Scientist: How does an antibody grip a mostly helical surface where leucines and phenylalanines lie among charged side chains? That is the problem posed by this site on an ABM domain-containing protein.

The target is: MIKIVAKNTIKIEEKETYIKLAKELIEKSRQEAGCISYSLFEDLNDESVLTFIEEWQDQKAIDLHNNSDHFKLLFPLLVNLSVGSFEVNLYKEV

The starting antibody Fv is: VH: QVQLVQSGAEVKKPGSSVKVSCKASGGISSSPIISWVRQAPGQGLEYLGYIVIEYSLARYNQKFKGRVTITADKSTSTAYMELSSLRSEDTAVYYCARLIDVSDNDDAVDYWGQGTMVTVSS VL: DVVMTQSPLSLPVTLGQPASISCRSSQSLRFIYLESELYWFQQRPGQSPRRLIYKVSNRASGVPDRFSGSGSGTDFTLKISRVEAEDVGVYYCMQDHALLPTFGQGTKLEIK

This is the structural model for those sequences.
Amino acid sequence: MIKIVAKNTIKIEEKETYIKLAKELIEKSRQEAGCISYSLFEDLNDESVLTFIEEWQDQKAIDLHNNSDHFKLLFPLLVNLSVGSFEVNLYKEV
Amino acid sequence: QVQLVQSGAEVKKPGSSVKVSCKASGGISSSPIISWVRQAPGQGLEYLGYIVIEYSLARYNQKFKGRVTITADKSTSTAYMELSSLRSEDTAVYYCARLIDVSDNDDAVDYWGQGTMVTVSS
Amino acid sequence: DVVMTQSPLSLPVTLGQPASISCRSSQSLRFIYLESELYWFQQRPGQSPRRLIYKVSNRASGVPDRFSGSGSGTDFTLKISRVEAEDVGVYYCMQDHALLPTFGQGTKLEIK
């Protein structure tokens, strides 16, 4: 099991559109066989910071996700609504 | 196969608006993103913006500062580009195109509408 | 917006000789999880543009192998190994970084 924490600062005026697109990405990603969980969270101290927290079975599942049609369409759209790029960290349970 | 058919040429006065249509044969779902590009006589290509059909999400080149509006109607497989507050500098051929696709194989192929001449003169 | 700068803007070439066109972006086209979305288009006189190269170095369908693309980061190149008469036209680079495309100014290739 691999956990991904993908932190992103958004353009605040685009927040409603960002969340709409993110919900589509979440819904489609949850249907992938290797997806254990996939959710979006708002930082309690900064409403412009939205973070995906994901759990995947293994690296192969992550590679399939990154090459999926829904990721290839939706991820660039989310980047376009953001200030800068995502900060992405991968974790294993200890 | 995808074919993009645009509305006919238009002659407009400065300060008015124009709305160009682009109908996709073969269904709009095979082209999730429709791009709009223009070319003034003797000039280069200029990207105006795009629309993601499924989400009705339009994004625009900042140069046009709210003068351009891109929409789509899924039921008719038609995209639209409206340019307002027309100036003589907006005289150009306007193209819709399928330039961006999610599939690696489809990146090898592009589709362009036939172009719509818009002439702005008093 | 990402500004694409082409060089040269005018390129007279002798038939059978090589040609090279440079395209520079105002910011890197490298991005986490995304391939560099750098394209080359050809527009022959009186025609609509057509895609030559996609994702830096891949030839589009039906494009002769005398056309090649290369580059990374901010610097990209289109090469024609041997120019033929049919290659006359204007060549554009286009970036599609995060689905916000912009074109270069164009390079007019002519036979001298």

Colleague: Every structure and binding outcome here is a computed prediction, with no assay behind it. Numbering is sequential along each chain, and antibody residues are marked heavy or light. Each mutant is compared with the parent sequence, the best design so far.

Scientist: Light Leu99, in CDR-L3, has no steady partner on the target. Does L99K favour binding or disfavour it?

Colleague: Disfavours it, by prediction, so leucine stays. No reliable binding arrangement emerges, though a charge may be unwelcome near target Leu73 and Pro76.

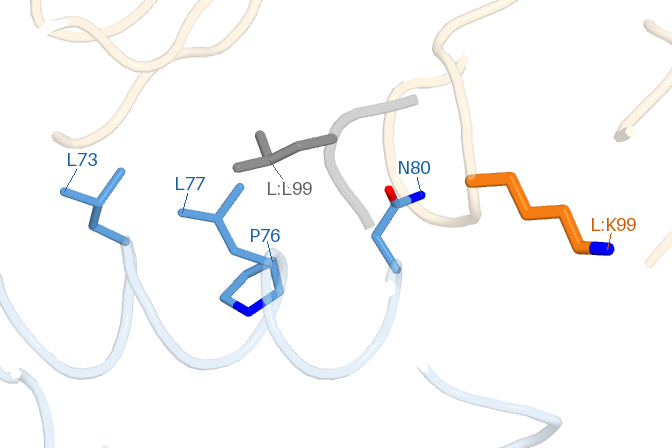
Light L99K, overlaid on the parent pose, with the old side chain gray, the new orange, and target Leu73, Pro76, Leu77 and Asn80 blue. Here and below, any dashes link polar atoms that lie close in one sampled model; the discussion ignores those that don't recur across predictions.

Scientist: Heavy Leu57 touches target Leu21 and Leu77, and light Tyr33 meets target Phe71, Phe75 and Val88. Can heavy L57Y with light Y33W and L99D be regarded as beneficial?

Colleague: No, the set is predicted to be highly detrimental, and cannot be placed with confidence. Larger rings or the new charge could be responsible.

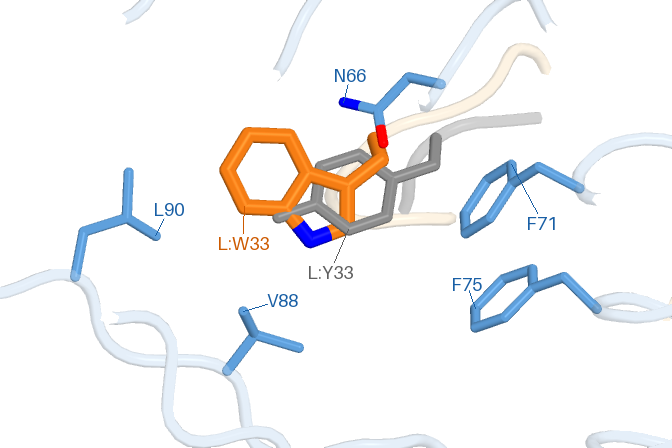
Light Y33W near target Phe71, Phe75 and Val88.

Scientist: Heavy Arg59 forms a salt bridge with target Glu14 and a hydrogen bond to Asn80, while light Phe31 rests on target Val79 and Ser85. With heavy R59K and light F31Y, would binding suffer?

Colleague: Yes, predicted binding suffers greatly, and the geometry is uncertain. Lysine keeps the charge but lacks arginine's reach, although the added hydroxyl could equally matter.

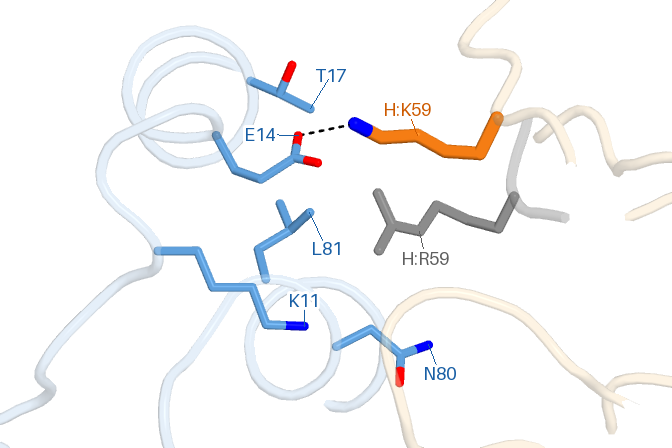
Heavy R59K near target Glu14 and Asn80.

Scientist: Heavy Tyr55 lies against target Leu21, Glu24 and Leu74, heavy Leu57 against its leucines, and light Ile32 against target Val88. Do heavy Y55L and L57E with light I32L favour binding?

Colleague: They strongly disfavour it in the prediction, with no dependable pose. Glutamate among leucines is one plausible cost.

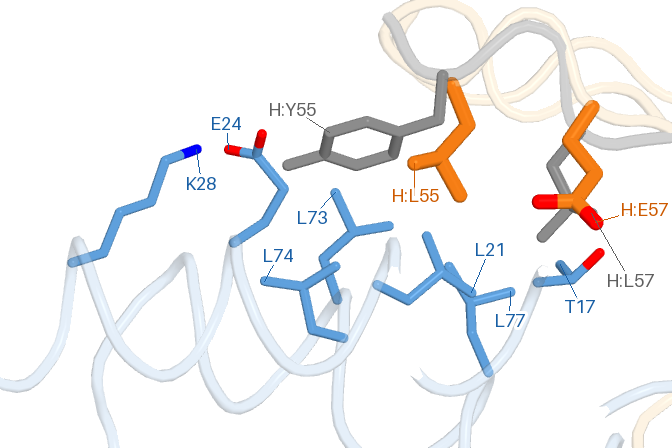
Heavy Y55L and L57E, overlaid on the parent pose, near target Leu21, Glu24, Leu74 and Leu77.

Scientist: Heavy Val52, in CDR-H2, touches target Leu77. Is V52Y beneficial?

Colleague: No, it is computed to be detrimental. Its contacts are unresolved, but tyrosine may be too bulky for valine's space.

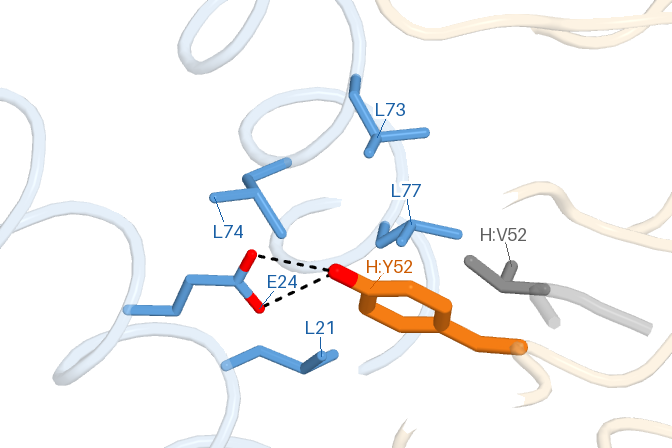
Heavy V52Y near target Leu73, Leu74 and Leu77.

Scientist: Heavy Arg59 pairs with target Glu14, and heavy Asp104 with target Lys72. If heavy R59E and D104Y were made, would binding suffer?

Colleague: Yes, severely, in a prediction that settles on no pose. Removing both salt bridges is a likely cause, though their shares cannot be separated.

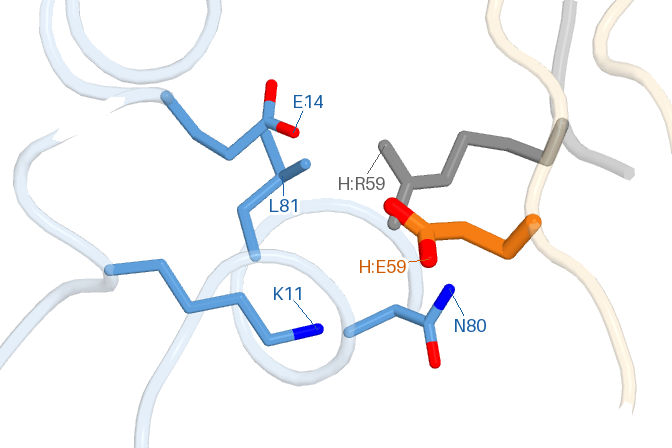
Heavy R59E near target Lys11, Glu14 and Asn80.

Scientist: Light Tyr33, in CDR-L1, sits against target Phe71, Phe75 and Val88. Does Y33F favour binding or disfavour it?

Colleague: Favours it, by prediction, and it enters the parent sequence. The ring keeps the same partners, which suggests that this nonpolar patch prefers not to bury a hydroxyl.

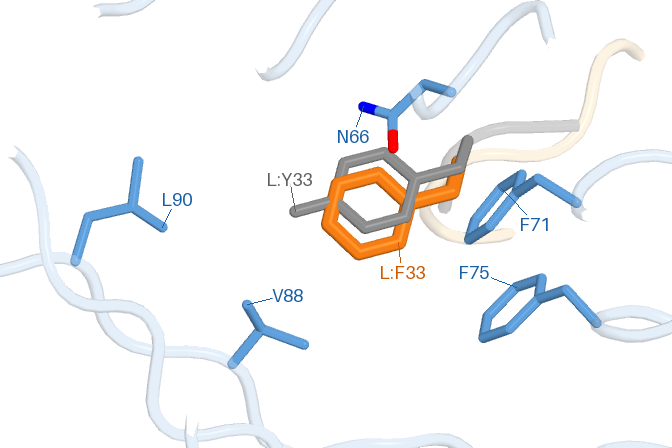
Light Y33F near target Phe71, Phe75 and Val88.

Scientist: Can light F33H, on that same patch, together with light L99D be regarded as beneficial?

Colleague: No, the pair is modelled as very detrimental, without a trustworthy placement. Both mutations put polar groups near hydrophobic surface, and either might hurt.

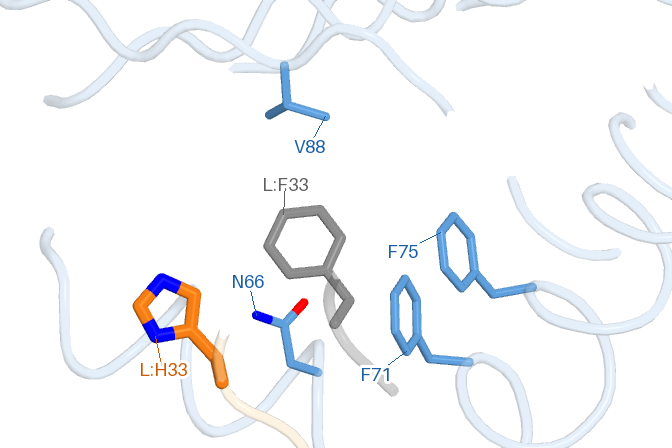
Light F33H, overlaid on the parent pose, near target Phe71, Phe75 and Val88.

Scientist: Heavy Arg59 holds target Glu14 and Asn80, close to the like charge of Lys11, and light Phe31 touches target Val79. Would binding suffer with heavy R59V and light F31N?

Colleague: Yes, it is expected to suffer badly. No clear arrangement emerges, but valine cannot make arginine's polar bonds, and asparagine offers little hydrophobic surface.

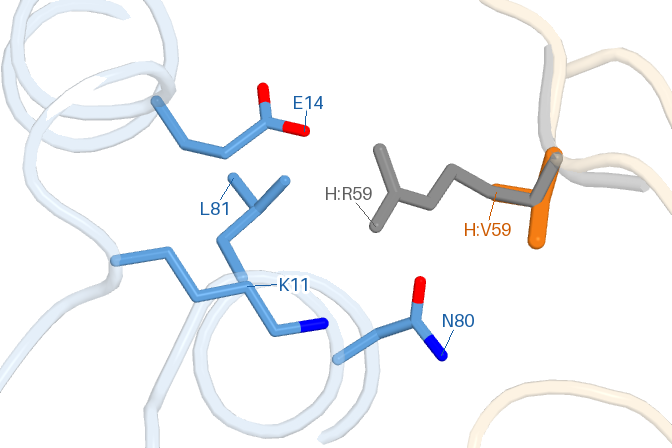
Heavy R59V, overlaid on the parent pose, near target Lys11, Glu14 and Asn80.

Scientist: Heavy Tyr55 covers target Leu21, Glu24 and Leu74, with light Phe31 still on target Val79. Do heavy Y55K and light F31E favour binding?

Colleague: They disfavour predicted binding. The antibody sits differently, with heavy Lys55 on target Leu77 and light Glu31 lacking a lasting partner. The lost rings may have helped fix its orientation.

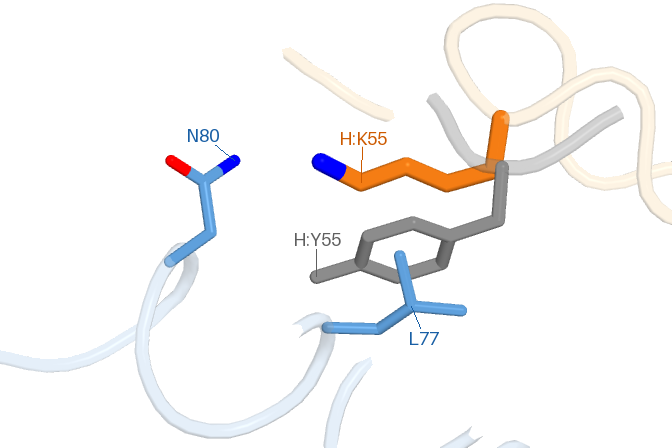
Heavy Y55K, with the parent overlaid on the new pose, near target Leu77 and Asn80.

Scientist: Heavy Leu57 touches target Leu77, heavy Asp107 has no steady contact, and light Ala98 touches target Val79. Are heavy L57I and D107A with light A98M beneficial?

Colleague: Yes, they are predicted to be, and all join the parent sequence. Light Met98 spans target Phe75, Pro76 and Val79, heavy Ile57 only grazes the target, and heavy Ala107 stays clear. Heavy Val102 and light Leu34 and Leu99 gain contacts, while the bridge to target Glu14 goes, as does packing by light Phe31 and Ile32. Methionine's longer reach may explain the gain, but it is not isolated.

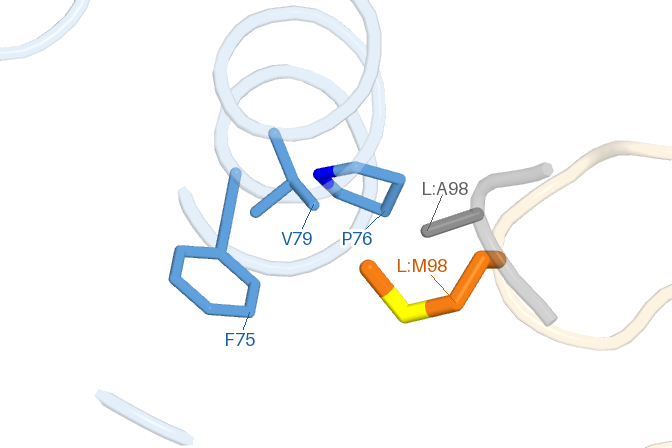
Light A98M near target Phe75, Pro76 and Val79.

Scientist: Heavy Tyr50 brushes target Leu77, and heavy Tyr55 now adds a hydrogen bond to target Lys28. With heavy Y50W and Y55N, would binding suffer?

Colleague: Yes, modelled binding falls sharply, leaving the pose undetermined. Asparagine probably cannot cover the leucines as tyrosine does, and tryptophan may crowd its neighbours.

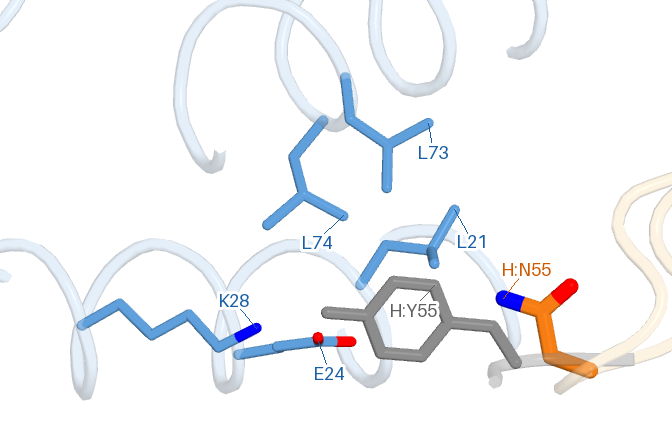
Heavy Y55N near target Leu21, Glu24, Lys28 and Leu74.

Scientist: Heavy Ile57 skims target Thr17, Leu21 and Leu77, light Phe33 occupies its aromatic patch, and light Leu99 now meets target Leu73 and Pro76. Do heavy I57L with light F33T and L99G favour binding?

Colleague: They are predicted to disfavour it strongly, with no convincing fit. Shrinking both light-chain residues presumably sacrifices hydrophobic packing.

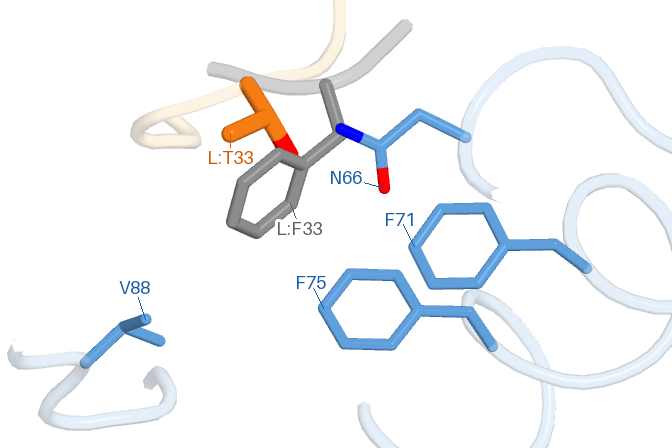
Light F33T near target Phe71, Phe75 and Val88.

Scientist: Heavy Ser56 makes no lasting target contact. Can S56G be regarded as beneficial?

Colleague: No, it is computed to be inconsequential, so serine stays. Glycine also finds no partner, although heavy Ile57 settles against target Leu21.

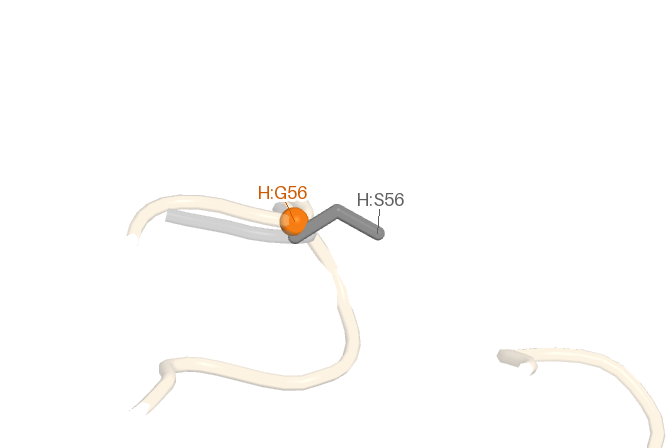
Heavy S56G, with no target residue close enough to draw.

Scientist: In CDR-H3, heavy Val102 contacts target Asp69, Lys72 and Leu73, and heavy Ser103 grazes that aspartate. Light Met98 spans target Phe75, Pro76 and Val79. Would binding suffer with heavy V102T and S103D plus light M98A?

Colleague: Yes, heavily, by prediction. The pose shifts, heavy Thr102 loses target Asp69, and heavy Asp103 lies near that like charge. Light Ala98 keeps target Val79 and gains a backbone hydrogen bond to Asn80, but loses Phe75 and Pro76. The bridge to target Lys72 breaks as the one to Glu14 returns. Repulsion and lost packing may both contribute.

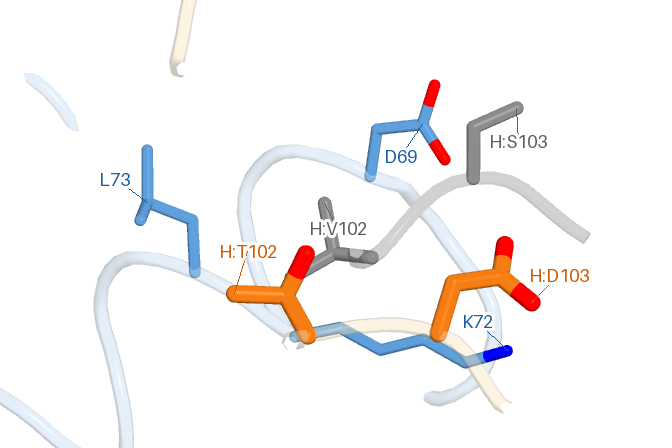
Heavy V102T and S103D near target Asp69, Lys72 and Leu73.

Scientist: Light Leu34 leans on target Lys72. Does L34M favour binding or disfavour it?

Colleague: Neither, it seems from the prediction, so the parent sequence stands. Methionine also reaches target Pro76, without evident benefit.

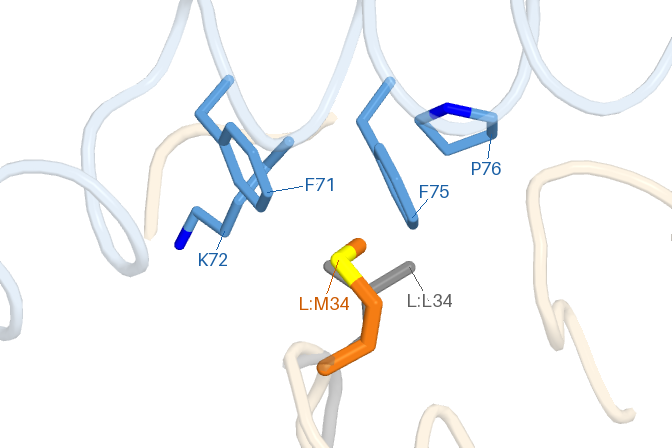
Light L34M near target Lys72, Phe75 and Pro76.

Scientist: Light Phe33 and Met98 both touch target Phe75 and its hydrophobic neighbours. Are light F33Y and M98D beneficial?

Colleague: No, they are predicted to be very detrimental. In a shifted pose, light Tyr33 meets target Phe75 and Val79, light Asp98 pairs with target Lys11, and heavy Tyr55 loses target Leu21 and Lys28. New salt bridging apparently cannot repay the disrupted packing.

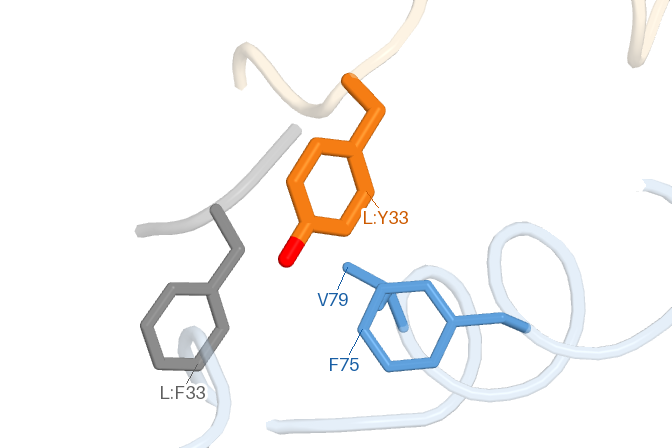
Light F33Y, with the parent overlaid on the new pose, near target Phe75 and Val79.

Scientist: Light Leu34 rests on target Lys72, and light Glu35 just reaches target Asn67. If light L34M and E35K were made, would binding suffer?

Colleague: No, predicted binding actually improves, and both are kept. Light Met34 contacts target Lys72, Phe75 and Pro76, light Phe33 adds target Asn66, and heavy Ile57 gains target Leu21. Since L34M alone is neutral, E35K appears to matter, by itself or with methionine. Light Lys35 has no steady target partner, so its contacts do not explain why.

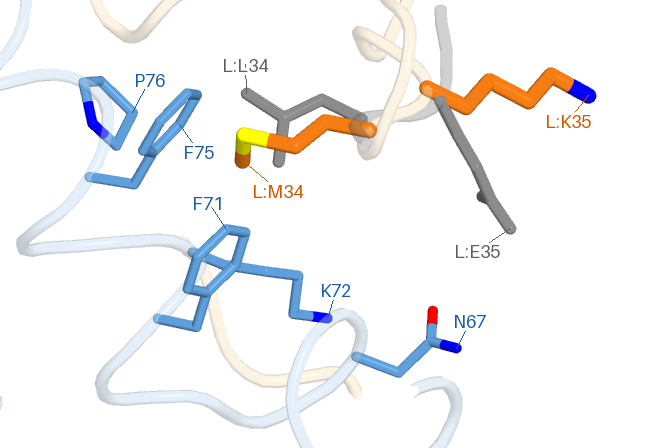
Light L34M and E35K near target Asn67, Lys72, Phe75 and Pro76.

Scientist: Which design comes out best overall?

Colleague: That one, carrying heavy L57I and D107A with light Y33F, L34M, E35K and A98M. It is predicted to bind far better than the start, with moderate confidence in its interface.

Its sequence is: VH: QVQLVQSGAEVKKPGSSVKVSCKASGGISSSPIISWVRQAPGQGLEYLGYIVIEYSIARYNQKFKGRVTITADKSTSTAYMELSSLRSEDTAVYYCARLIDVSDNDAAVDYWGQGTMVTVSS VL: DVVMTQSPLSLPVTLGQPASISCRSSQSLRFIFMKSELYWFQQRPGQSPRRLIYKVSNRASGVPDRFSGSGSGTDFTLKISRVEAEDVGVYYCMQDHMLLPTFGQGTKLEIK

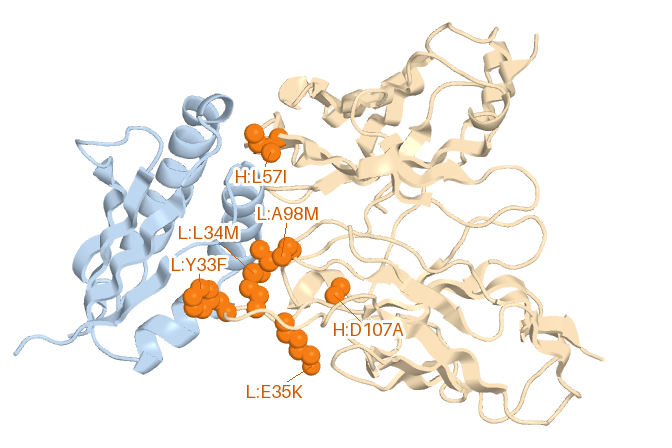
The final complex, with the target pale blue, the antibody pale orange and the changed side chains as orange spheres.

Scientist: So what does this target want from a binder?

Colleague: The predictions favour nonpolar coverage of target Phe71, Leu73, Phe75, Pro76 and Val79. On the light chain, that means phenylalanine at 33, the clearest single gain, with leucine at 99 and methionine at 98, though the latter's evidence comes from combined mutations. Methionine at light 34 is favoured alongside lysine at 35.

On the heavy chain, they favour a compact Val52, Tyr55 across target Leu21 and Leu74 with a hydrogen bond to Lys28, and an aliphatic residue at heavy 57. Heavy Arg59 stays beside target Asn80, and heavy Val102 against target Lys72 and Leu73.

They disfavour tyrosine's bulk at heavy 52 and lysine at light 99. Less certainly, because those mutations come in groups, they argue against losing the interface rings, replacing heavy Arg59, or putting acidic residues against the hydrophobic patch or beside target Asp69.